Client: The target is a bacterial thioredoxin-like fold domain-containing protein, possibly just one domain of it: MKIIVVGPDDPFQKRLVQNVLDALHELQLECQLDVIHEMKDVLQFEARQLLLTPALIVDNHILCEGHIWNKKHIKHFLRHACGKNAA
The starting antibody Fv has these heavy and light chains: VH: QVQLQQSGAELVKPGASVKLSCTPSGFTITDVYIQWVKQRPEQGLEWIGRIDPKKGITKYDPKFQGKATITADTSSNTAYLQLSSLTSEDTAVYYCASNRAGSPAFSYFKYWGQGTTVTVSS VL: DIEMTQSPSSLGVSVGEKVTMSCKSSQNLFDNKLQINFLAWYQQKPGQSPKLLIYWASYRQSGVPDRFTGTGSGTDFTLTISSVKAEDLAVYYCQQTYSDLYTFGAGTKLELK

The predicted pose of the binder on its target:
């Protein structure tokens, strides 16, 4: 599972990153986590994907764009995505 | 139960070399970094270095450059620490530890081996 | 290279007491991109391997009792045990992983009075 958080280096981007970390901690999940906040890379990502930032992407699925999910919402999605593969 | 299994105690002479092993149980070393830590008797923890077994890339604390060589064999799922030109200062317990690879966010040492005691006798 | 300073070096306590120990880094350990303090706490009981207690300065590892609390950010960090049990007698190490060269503090030894 790969998680991408992309957006300008601002308070909304930072809050989304924090919400993802809290969700990963509470679910005890370790995964590939990429945070993209360098403006050159953000602009390239926005243009290529036609994406509003801040955005949360999990395994190439855009979960939110132009707004931030809270910790509870992110946990709910990640729990259901992982639960079908849990033993 | 220990999820990193280390090789047994070593009694060695000054000037010799020793090669210690660390084998994960229940996961593949290509999913993690393997870290090596030295602890002298009644002393604290010293980070020696790490390997990314997937890429074969190592990093060492400068204090251990030339003393320690870290390798990995992905086919045997085993990492190694070789210590050269042994002196009494090398008498210690040597731990391996692991952390999830793929993101710097998971750099904390989640799993630890039981340790290998190396005794350098004159 | 980032220096990690722990204090006190040792601390005598009675069961049930609140204990606080300090870890200070020579450099800021907070990564603004990842929103992580690259600071971990480990417990080492006599004759045992170290065990992860706290990561990202304040997040408890699974199975760690909630009497253990990590606080702080940047350069100043604290580990608190709200009510010490006999099984908590150990040496506690902090560690930074902010730089490519990881460093441990010298440890705080928790002893029974």
């Amino acid at each position: 599972m790969k998680i991408i958080v992309v957006g300008p280096d601002d308070p909304f981007q930072k809050r989304l990153v924090q919400n993802v970390l809290d969700a990963l901690h509470e679910l005890q999940l370790e995964c590939q986590l990429d945070v993209i906040h360098e403006m050159k890379d953000v602009l390239q990502f926005e243009a290529r994907q036609l994406l509003l930032t801040p955005a949360l992407i999990v395994d190439n699925h855009i979960l939110c764009e132009g707004h931030i999910w809270n910790k509870k919402h992110i946990k709910h999605f990640l729990r259901h995505a992982c639960g079908k593969n849990a033993a | 139960q220990v999820q990193l299994q280390q090789s047994g105690a070593e009694l060695v002479k000054p000037g010799a070399s020793v090669k210690l092993s660390c084998t994960p149980s229940g996961f593949t070393i290509t999913d993690v970094y393997i870290q090596w830590v030295k602890q002298r008797p009644e002393q604290g923890l010293e980070w020696i270095g790490r390997i990314d077994p997937k890429k074969g890339i190592t990093k060492y604390d400068p204090k251990f450059q030339g003393k320690a060589t870290i390798t990995a064999d992905t086919s045997s799922n085993t990492a190694y620490l070789q210590l050269s030109s042994l002196t009494s200062e090398d008498t210690a317990v040597y731990y391996c530890a692991s952390n999830r690879a793929g993101s710097p966010a998971f750099s904390y040492f989640k799993y630890w081996g039981q340790g290998t005691t190396v005794t350098v006798s004159s | 290279d980032i220096e990690m300073t722990q204090s006190p070096s040792s601390l005598g306590v009675s069961v049930g007491e609140k204990v606080t120990m300090s870890c200070k880094s020579s450099q800021n350990l907070f990564d603004n991109k990842l929103q992580i303090n690259f600071l971990a706490w480990y417990q080492q009981k006599p004759g045992q391997s170290p065990k992860l207690l706290i990561y990202w300065a304040s997040y408890r590892q699974s199975g760690v009792p909630d009497r253990f609390t990590g606080t702080g950010s940047g350069t100043d960090f604290t580990l608190t045990i709200s009510s010490v049990k006999a099984e908590d007698l150990a040496v506690y190490y902090c560690q930074q992983t902010y730089s490519d060269l990881y460093t441990f503090g010298a440890g705080t030894k928790l002893e029974l009075k």
Where do they meet?

Consultant: On a target helix running through Lys14, Leu21 and His25, the following loop with Glu30, and a strand with Leu33 and Val35. The light chain covers the helix and part of the strand, while heavy CDR-H3 meets the loop and strand. Numbering is sequential along each chain. Structures and outcomes alike are computed, not measured, and reflect how a structure prediction model judges each variant's interface.

Client: With the starting design as the incumbent, what does light Lys33Asp do?

Consultant: This CDR-L1 lysine lies against target Val35 and His37. Computed binding goes down sharply, and the variant has no reliable pose. Aspartate probably lacks the reach to cover them, and it brings negative charge near target Asp9.

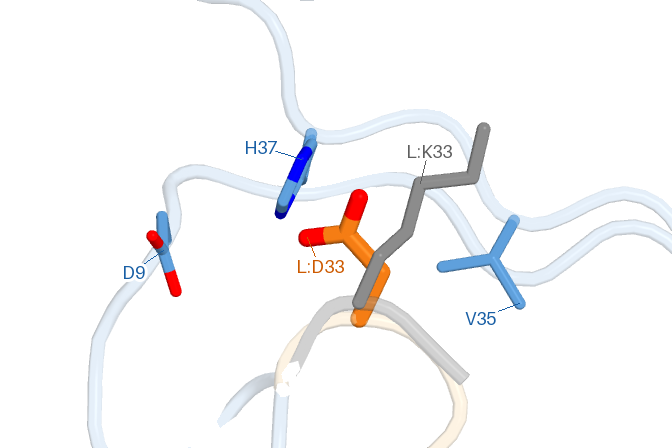
Light Lys33Asp overlaid on the incumbent's pose near target Asp9, Val35 and His37, with the old side chain gray, the new one orange and target residues blue. The close-ups each come from a single predicted structure, whose polar contacts are dashed; a bond that most other predictions lack is treated as absent in the text.

Client: What about heavy Gly102Ser with light Ile36Leu and Tyr59Ser?

Consultant: Heavy Gly102 grazes target Gln32 and Leu33, light Ile36 rests on target Leu21, and light Tyr59 lies against target Asp22 and His25, hydrogen bonding to the aspartate. Together the mutations send computed binding far down, leaving no dependable pose. Losing the tyrosine's ring and reach is a plausible cause, but the three effects cannot be separated.

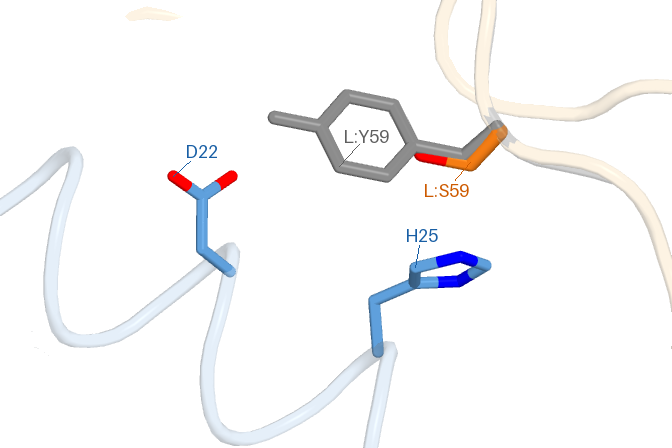
Light Tyr59Ser overlaid on the incumbent's pose, with target Asp22 and His25.

Client: And heavy Ser103Arg?

Consultant: That CDR-H3 serine sits against target Leu33 and hydrogen bonds to its backbone. With arginine, computed binding goes down a long way and the placement becomes uncertain. A small side chain can tuck against a strand's edge, where a long, charged one may not fit.

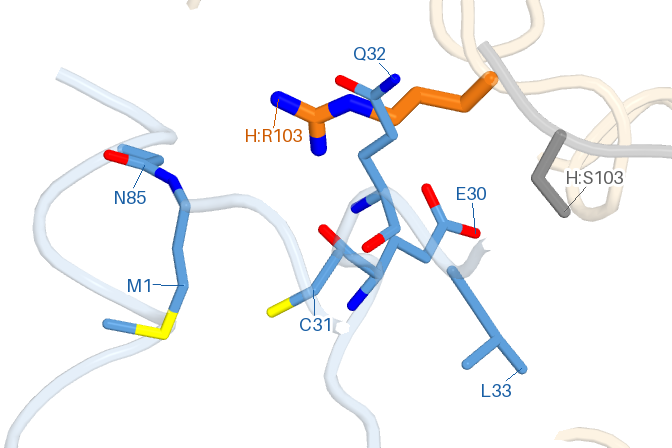
Heavy Ser103Arg with the target stretch from Glu30 to Leu33.

Client: How does light Gln35Asp fare?

Consultant: The glutamine, in CDR-L1, lies along target Lys14, Val17 and Gln18 and hydrogen bonds to the last. Computed binding goes down steeply, with no trustworthy pose. Despite the nearby lysine, a short, charged side chain is probably a poor cover for the greasy valine.

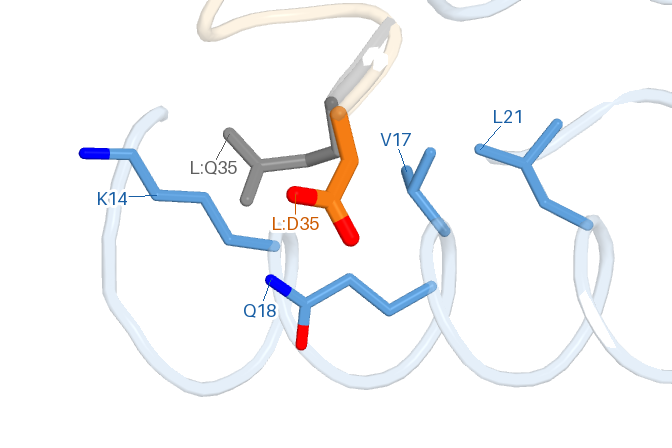
Light Gln35Asp overlaid on the incumbent's pose, with target Lys14, Val17, Gln18 and Leu21.

Client: What happens with heavy Tyr108Phe?

Consultant: This CDR-H3 tyrosine hydrogen bonds to target Glu30. Without its hydroxyl, computed binding goes up, and the design becomes the incumbent. The phenylalanine only brushes that glutamate, while heavy Ser103 gains contact with target Gln32. The loop may settle differently, though the contacts do not clearly explain the gain.

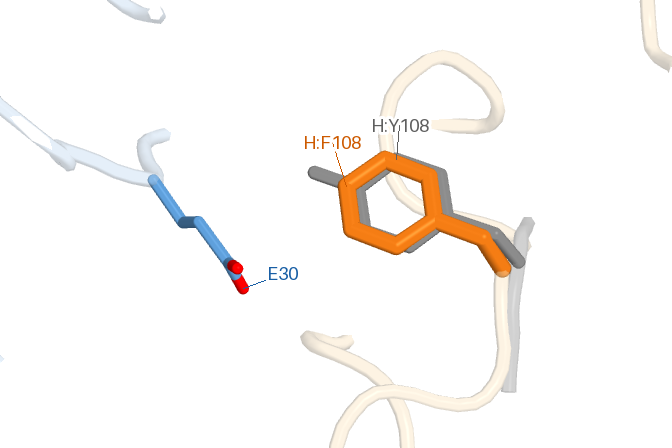
Heavy Tyr108Phe beside target Glu30.

Client: On that background, light Gln61Arg?

Consultant: The glutamine, in CDR-L2, has only a glancing contact with target Gln28. Computed binding is essentially unchanged, so the incumbent stays. Arginine finds no lasting partner, and heavy Ser103 loses its hydrogen bond to the target backbone. This position seems too peripheral to matter much.

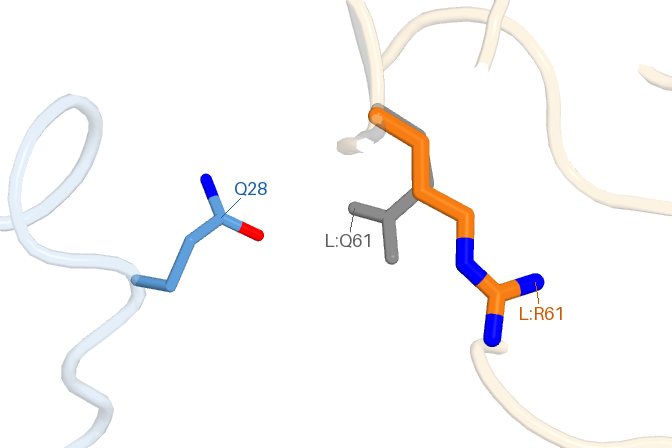
Light Gln61Arg near target Gln28.

Client: What does light Tyr55Thr do?

Consultant: This framework tyrosine both leans on target His25 and hydrogen bonds to it. Down goes computed binding, by a wide margin, and no convincing pose remains. Threonine has a hydroxyl too, but is probably too short to deliver it to the histidine.

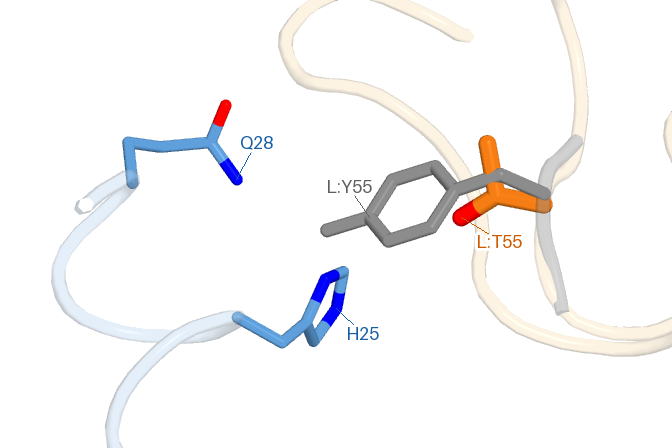
Light Tyr55Thr overlaid on the incumbent's pose, with target His25 and Gln28.

Client: And light Ile36Phe?

Consultant: The isoleucine, in CDR-L1, makes a hydrophobic contact with target Leu21. Computed binding goes down heavily, and the complex has no settled arrangement. The ring may crowd a spot shared with light Trp56. Leucine here was also part of a losing design, so shape may matter as well as greasiness, though that mutation had company.

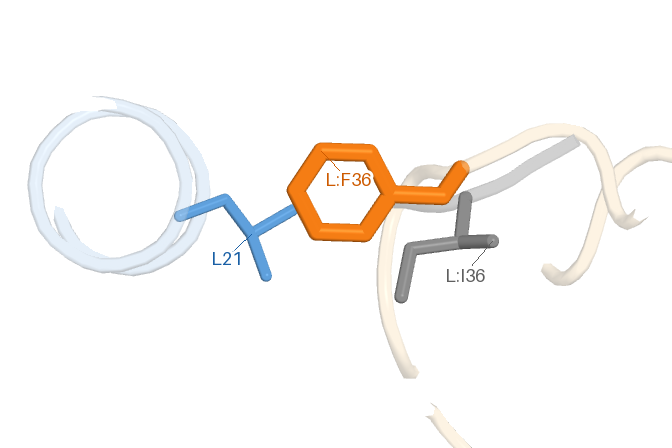
Light Ile36Phe overlaid on the incumbent's pose, with target Leu21.

Client: How about heavy Pro104Gly and Ala105Pro with light Leu34Tyr?

Consultant: Heavy Pro104 has no regular target contact, heavy Ala105 skims target Leu33, and light Leu34 rests on target Val35. Computed binding holds about level, and none of these is carried forward.

The new heavy proline meets target Leu21 and Leu33, the glycine stays clear, and heavy Phe106 reaches target Leu24. Light Tyr34 covers target Leu33 and Val35 and hydrogen bonds to the Leu33 backbone. However, heavy Ser103 loses its own bond to that backbone and its contact with target Gln32, and light Ile36 leaves target Leu21. The gains and losses may cancel.

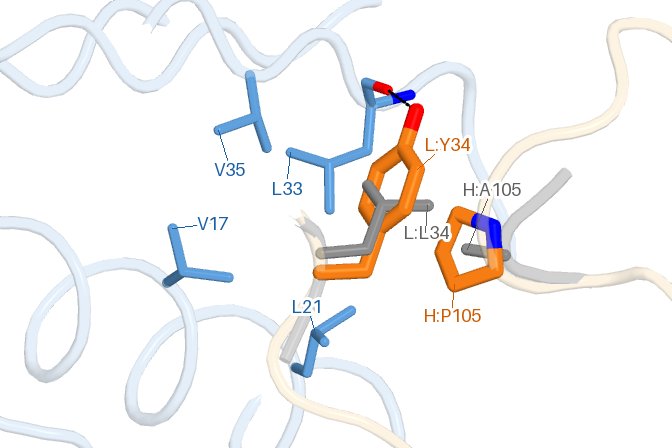
Light Leu34Tyr and heavy Ala105Pro with target Val17, Leu21, Leu33 and Val35.

Client: What about heavy Phe106Val?

Consultant: This CDR-H3 ring lies against target Glu30. Valine takes computed binding far down, and the pose becomes unreliable. It probably cannot span the same stretch of target loop, and its branching might also alter the shape of CDR-H3.

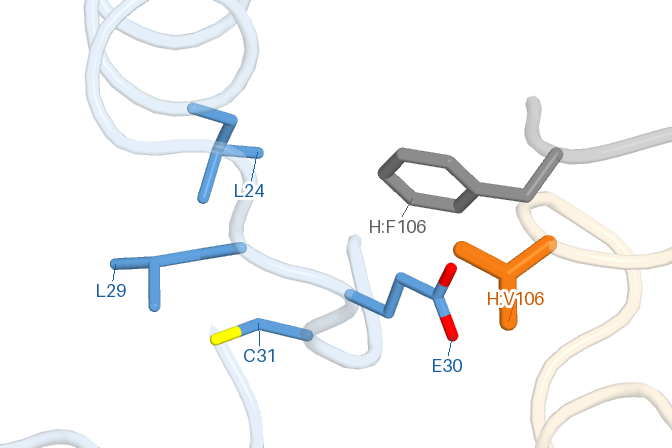
Heavy Phe106Val with target Leu24, Leu29, Glu30 and Cys31.

Client: Suppose heavy Val32Tyr is combined with light Leu34Tyr and Gln61Arg?

Consultant: Heavy Val32, in CDR-H1, has no consistent target contact. Light Leu34 rests on target Val35, and light Gln61 just reaches target Gln28. Computed binding goes up, and all three join heavy Phe108 in the new incumbent.

Light Tyr34 again covers target Leu33 and Val35 and bonds to the Leu33 backbone. This time heavy Ser103 keeps its hydrogen bond, losing only target Gln32, and light Lys33 gains a salt bridge to target Glu38. Neither heavy Tyr32 nor light Arg61 holds a target contact. Light Tyr34 is the tempting explanation, since it pairs a broad ring with a hydroxyl at the strand's edge, but no design isolates it.

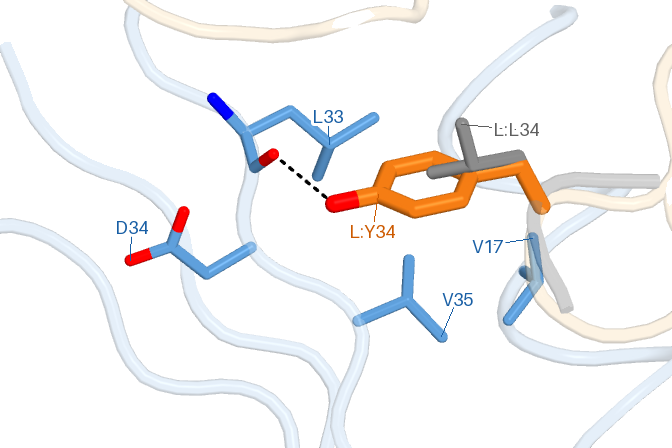
Light Leu34Tyr with target Val17, Leu33, Asp34 and Val35.

Client: From there, what does light Gln35Leu do?

Consultant: In this incumbent the glutamine lies against target Lys14 and Val17. Computed binding barely moves, and the glutamine stays. Leucine touches the same two residues. Given the aspartate result, the position seems to need an uncharged side chain with enough bulk, rather than an amide in particular.

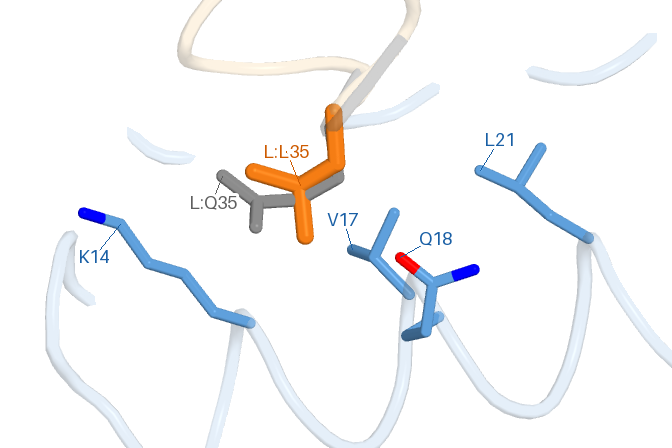
Light Gln35Leu with target Lys14, Val17, Gln18 and Leu21.

Client: And light Arg60Tyr?

Consultant: This CDR-L2 arginine makes only faint contact with target His25. Computed binding goes down markedly, with no credible pose. So slight a contact does not explain that, although the arginine might support its own loop.

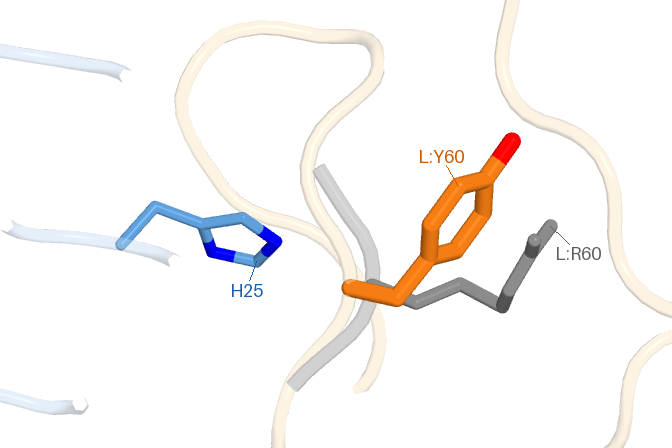
Light Arg60Tyr overlaid on the incumbent's pose, with target His25.

Client: How does light Tyr55Phe compare?

Consultant: The tyrosine still offers target His25 both its ring and a hydrogen bond. Removing the hydroxyl sends computed binding sharply down. The ring stays on the histidine, and the backbone of light Arg60 now bonds to it, but the tyrosine's bond is gone, as is the bridge from light Lys33 to target Glu38. Taken with threonine, this suggests that the site needs a hydroxyl held at a ring's length.

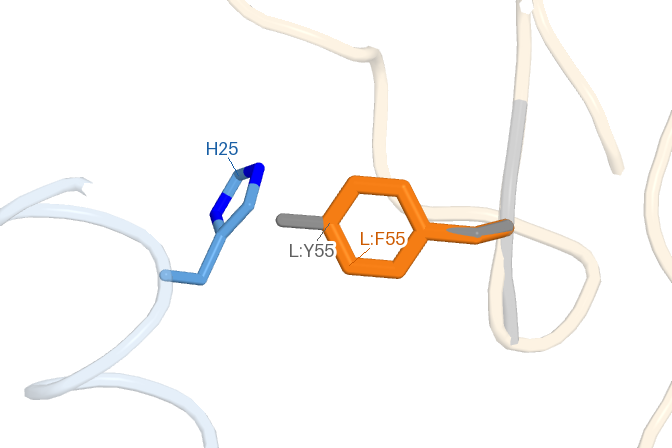
Light Tyr55Phe beside target His25.

Client: What happens with heavy Ser103Asn?

Consultant: The serine still touches target Leu33 and bonds to its backbone. There is a large loss: computed binding goes down. Asparagine keeps the contact but bonds to the backbone of target Cys31 instead, and light Lys33 loses its bridge to target Glu38. As with arginine, extra length probably spoils a close fit against the strand.

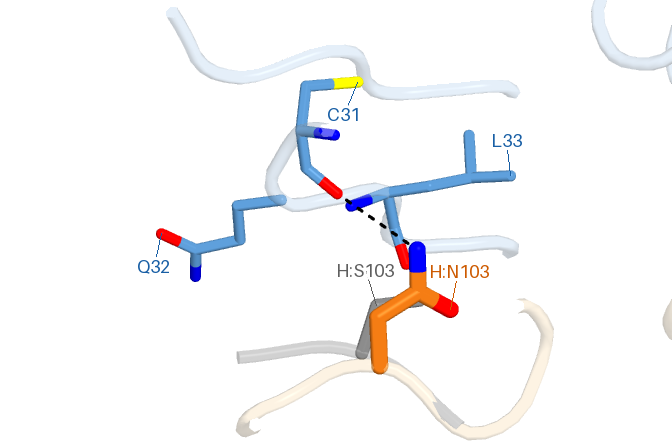
Heavy Ser103Asn with target Cys31, Gln32 and Leu33.

Client: And heavy Gly102Arg with light Asn32Asp and Tyr59Asn?

Consultant: Heavy Gly102 skims target Gln32, Leu33 and Asp34. Light Asn32 hydrogen bonds to target Asp9 and Lys14, while light Tyr59 bonds to target Gln18 and Asp22 and leans on His25. Computed binding goes down severely, without a reliable pose, so the incumbent stands. Arginine may crowd the strand, aspartate may repel target Asp9, and asparagine may fall short of the helix. Any of them could be responsible.

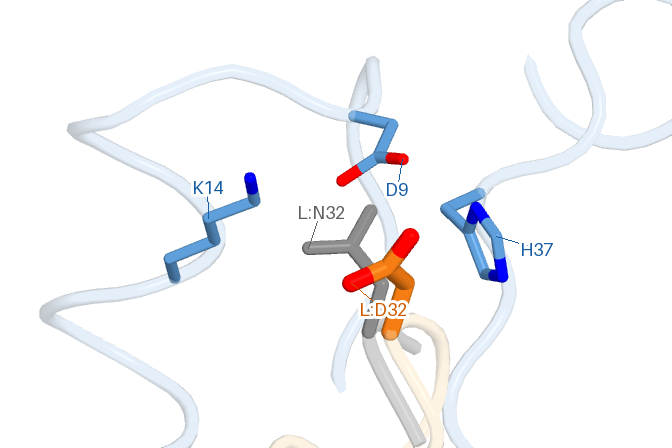
Light Asn32Asp with target Asp9, Lys14 and His37.

Client: Which design comes out best overall?

Consultant: The one with heavy Val32Tyr and Tyr108Phe plus light Leu34Tyr and Gln61Arg: VH: QVQLQQSGAELVKPGASVKLSCTPSGFTITDYYIQWVKQRPEQGLEWIGRIDPKKGITKYDPKFQGKATITADTSSNTAYLQLSSLTSEDTAVYYCASNRAGSPAFSFFKYWGQGTTVTVSS VL: DIEMTQSPSSLGVSVGEKVTMSCKSSQNLFDNKYQINFLAWYQQKPGQSPKLLIYWASYRRSGVPDRFTGTGSGTDFTLTISSVKAEDLAVYYCQQTYSDLYTFGAGTKLELK
Its predicted binding is far better than the starting design's, though the modelled interface is only moderately certain and real binding is unknown.

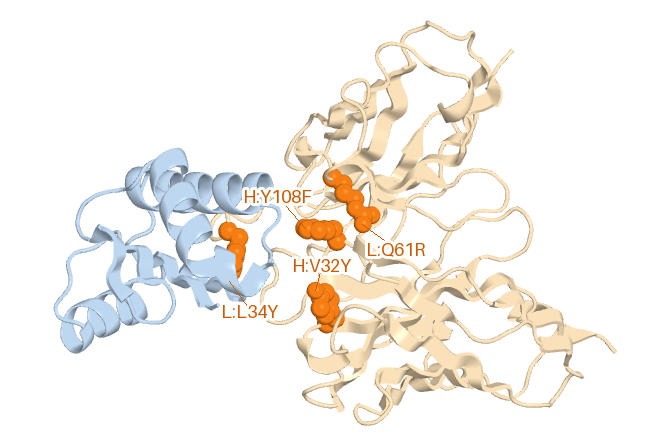
The whole final complex, with the target pale blue, the binder pale orange and the side chains that differ from the start as orange spheres.

Client: So what does this target want from a binder?

Consultant: On the helix, the predictions favor tyrosine at light 55 for target His25, isoleucine at light 36 beside light Trp56 for target Leu21, and glutamine or leucine at light 35 over target Val17. Along the strand, they favor a small hydrogen-bonding serine at heavy 103 and a long, positive lysine at light 33. Near target Glu30, which pairs with heavy Lys110, they favor phenylalanine at heavy 106 and 108. Light Tyr34, Tyr59 and Asn32 and heavy Gly102 also belong to the favored interface, though their evidence comes only from combined mutations.

The predictions argue against aspartate at light 33 or 35, a longer side chain at heavy 103, a bulky ring at light 36, shrinking heavy 106, or giving up either the ring or the hydroxyl at light 55. They also favor keeping light Arg60, however little of the target it touches.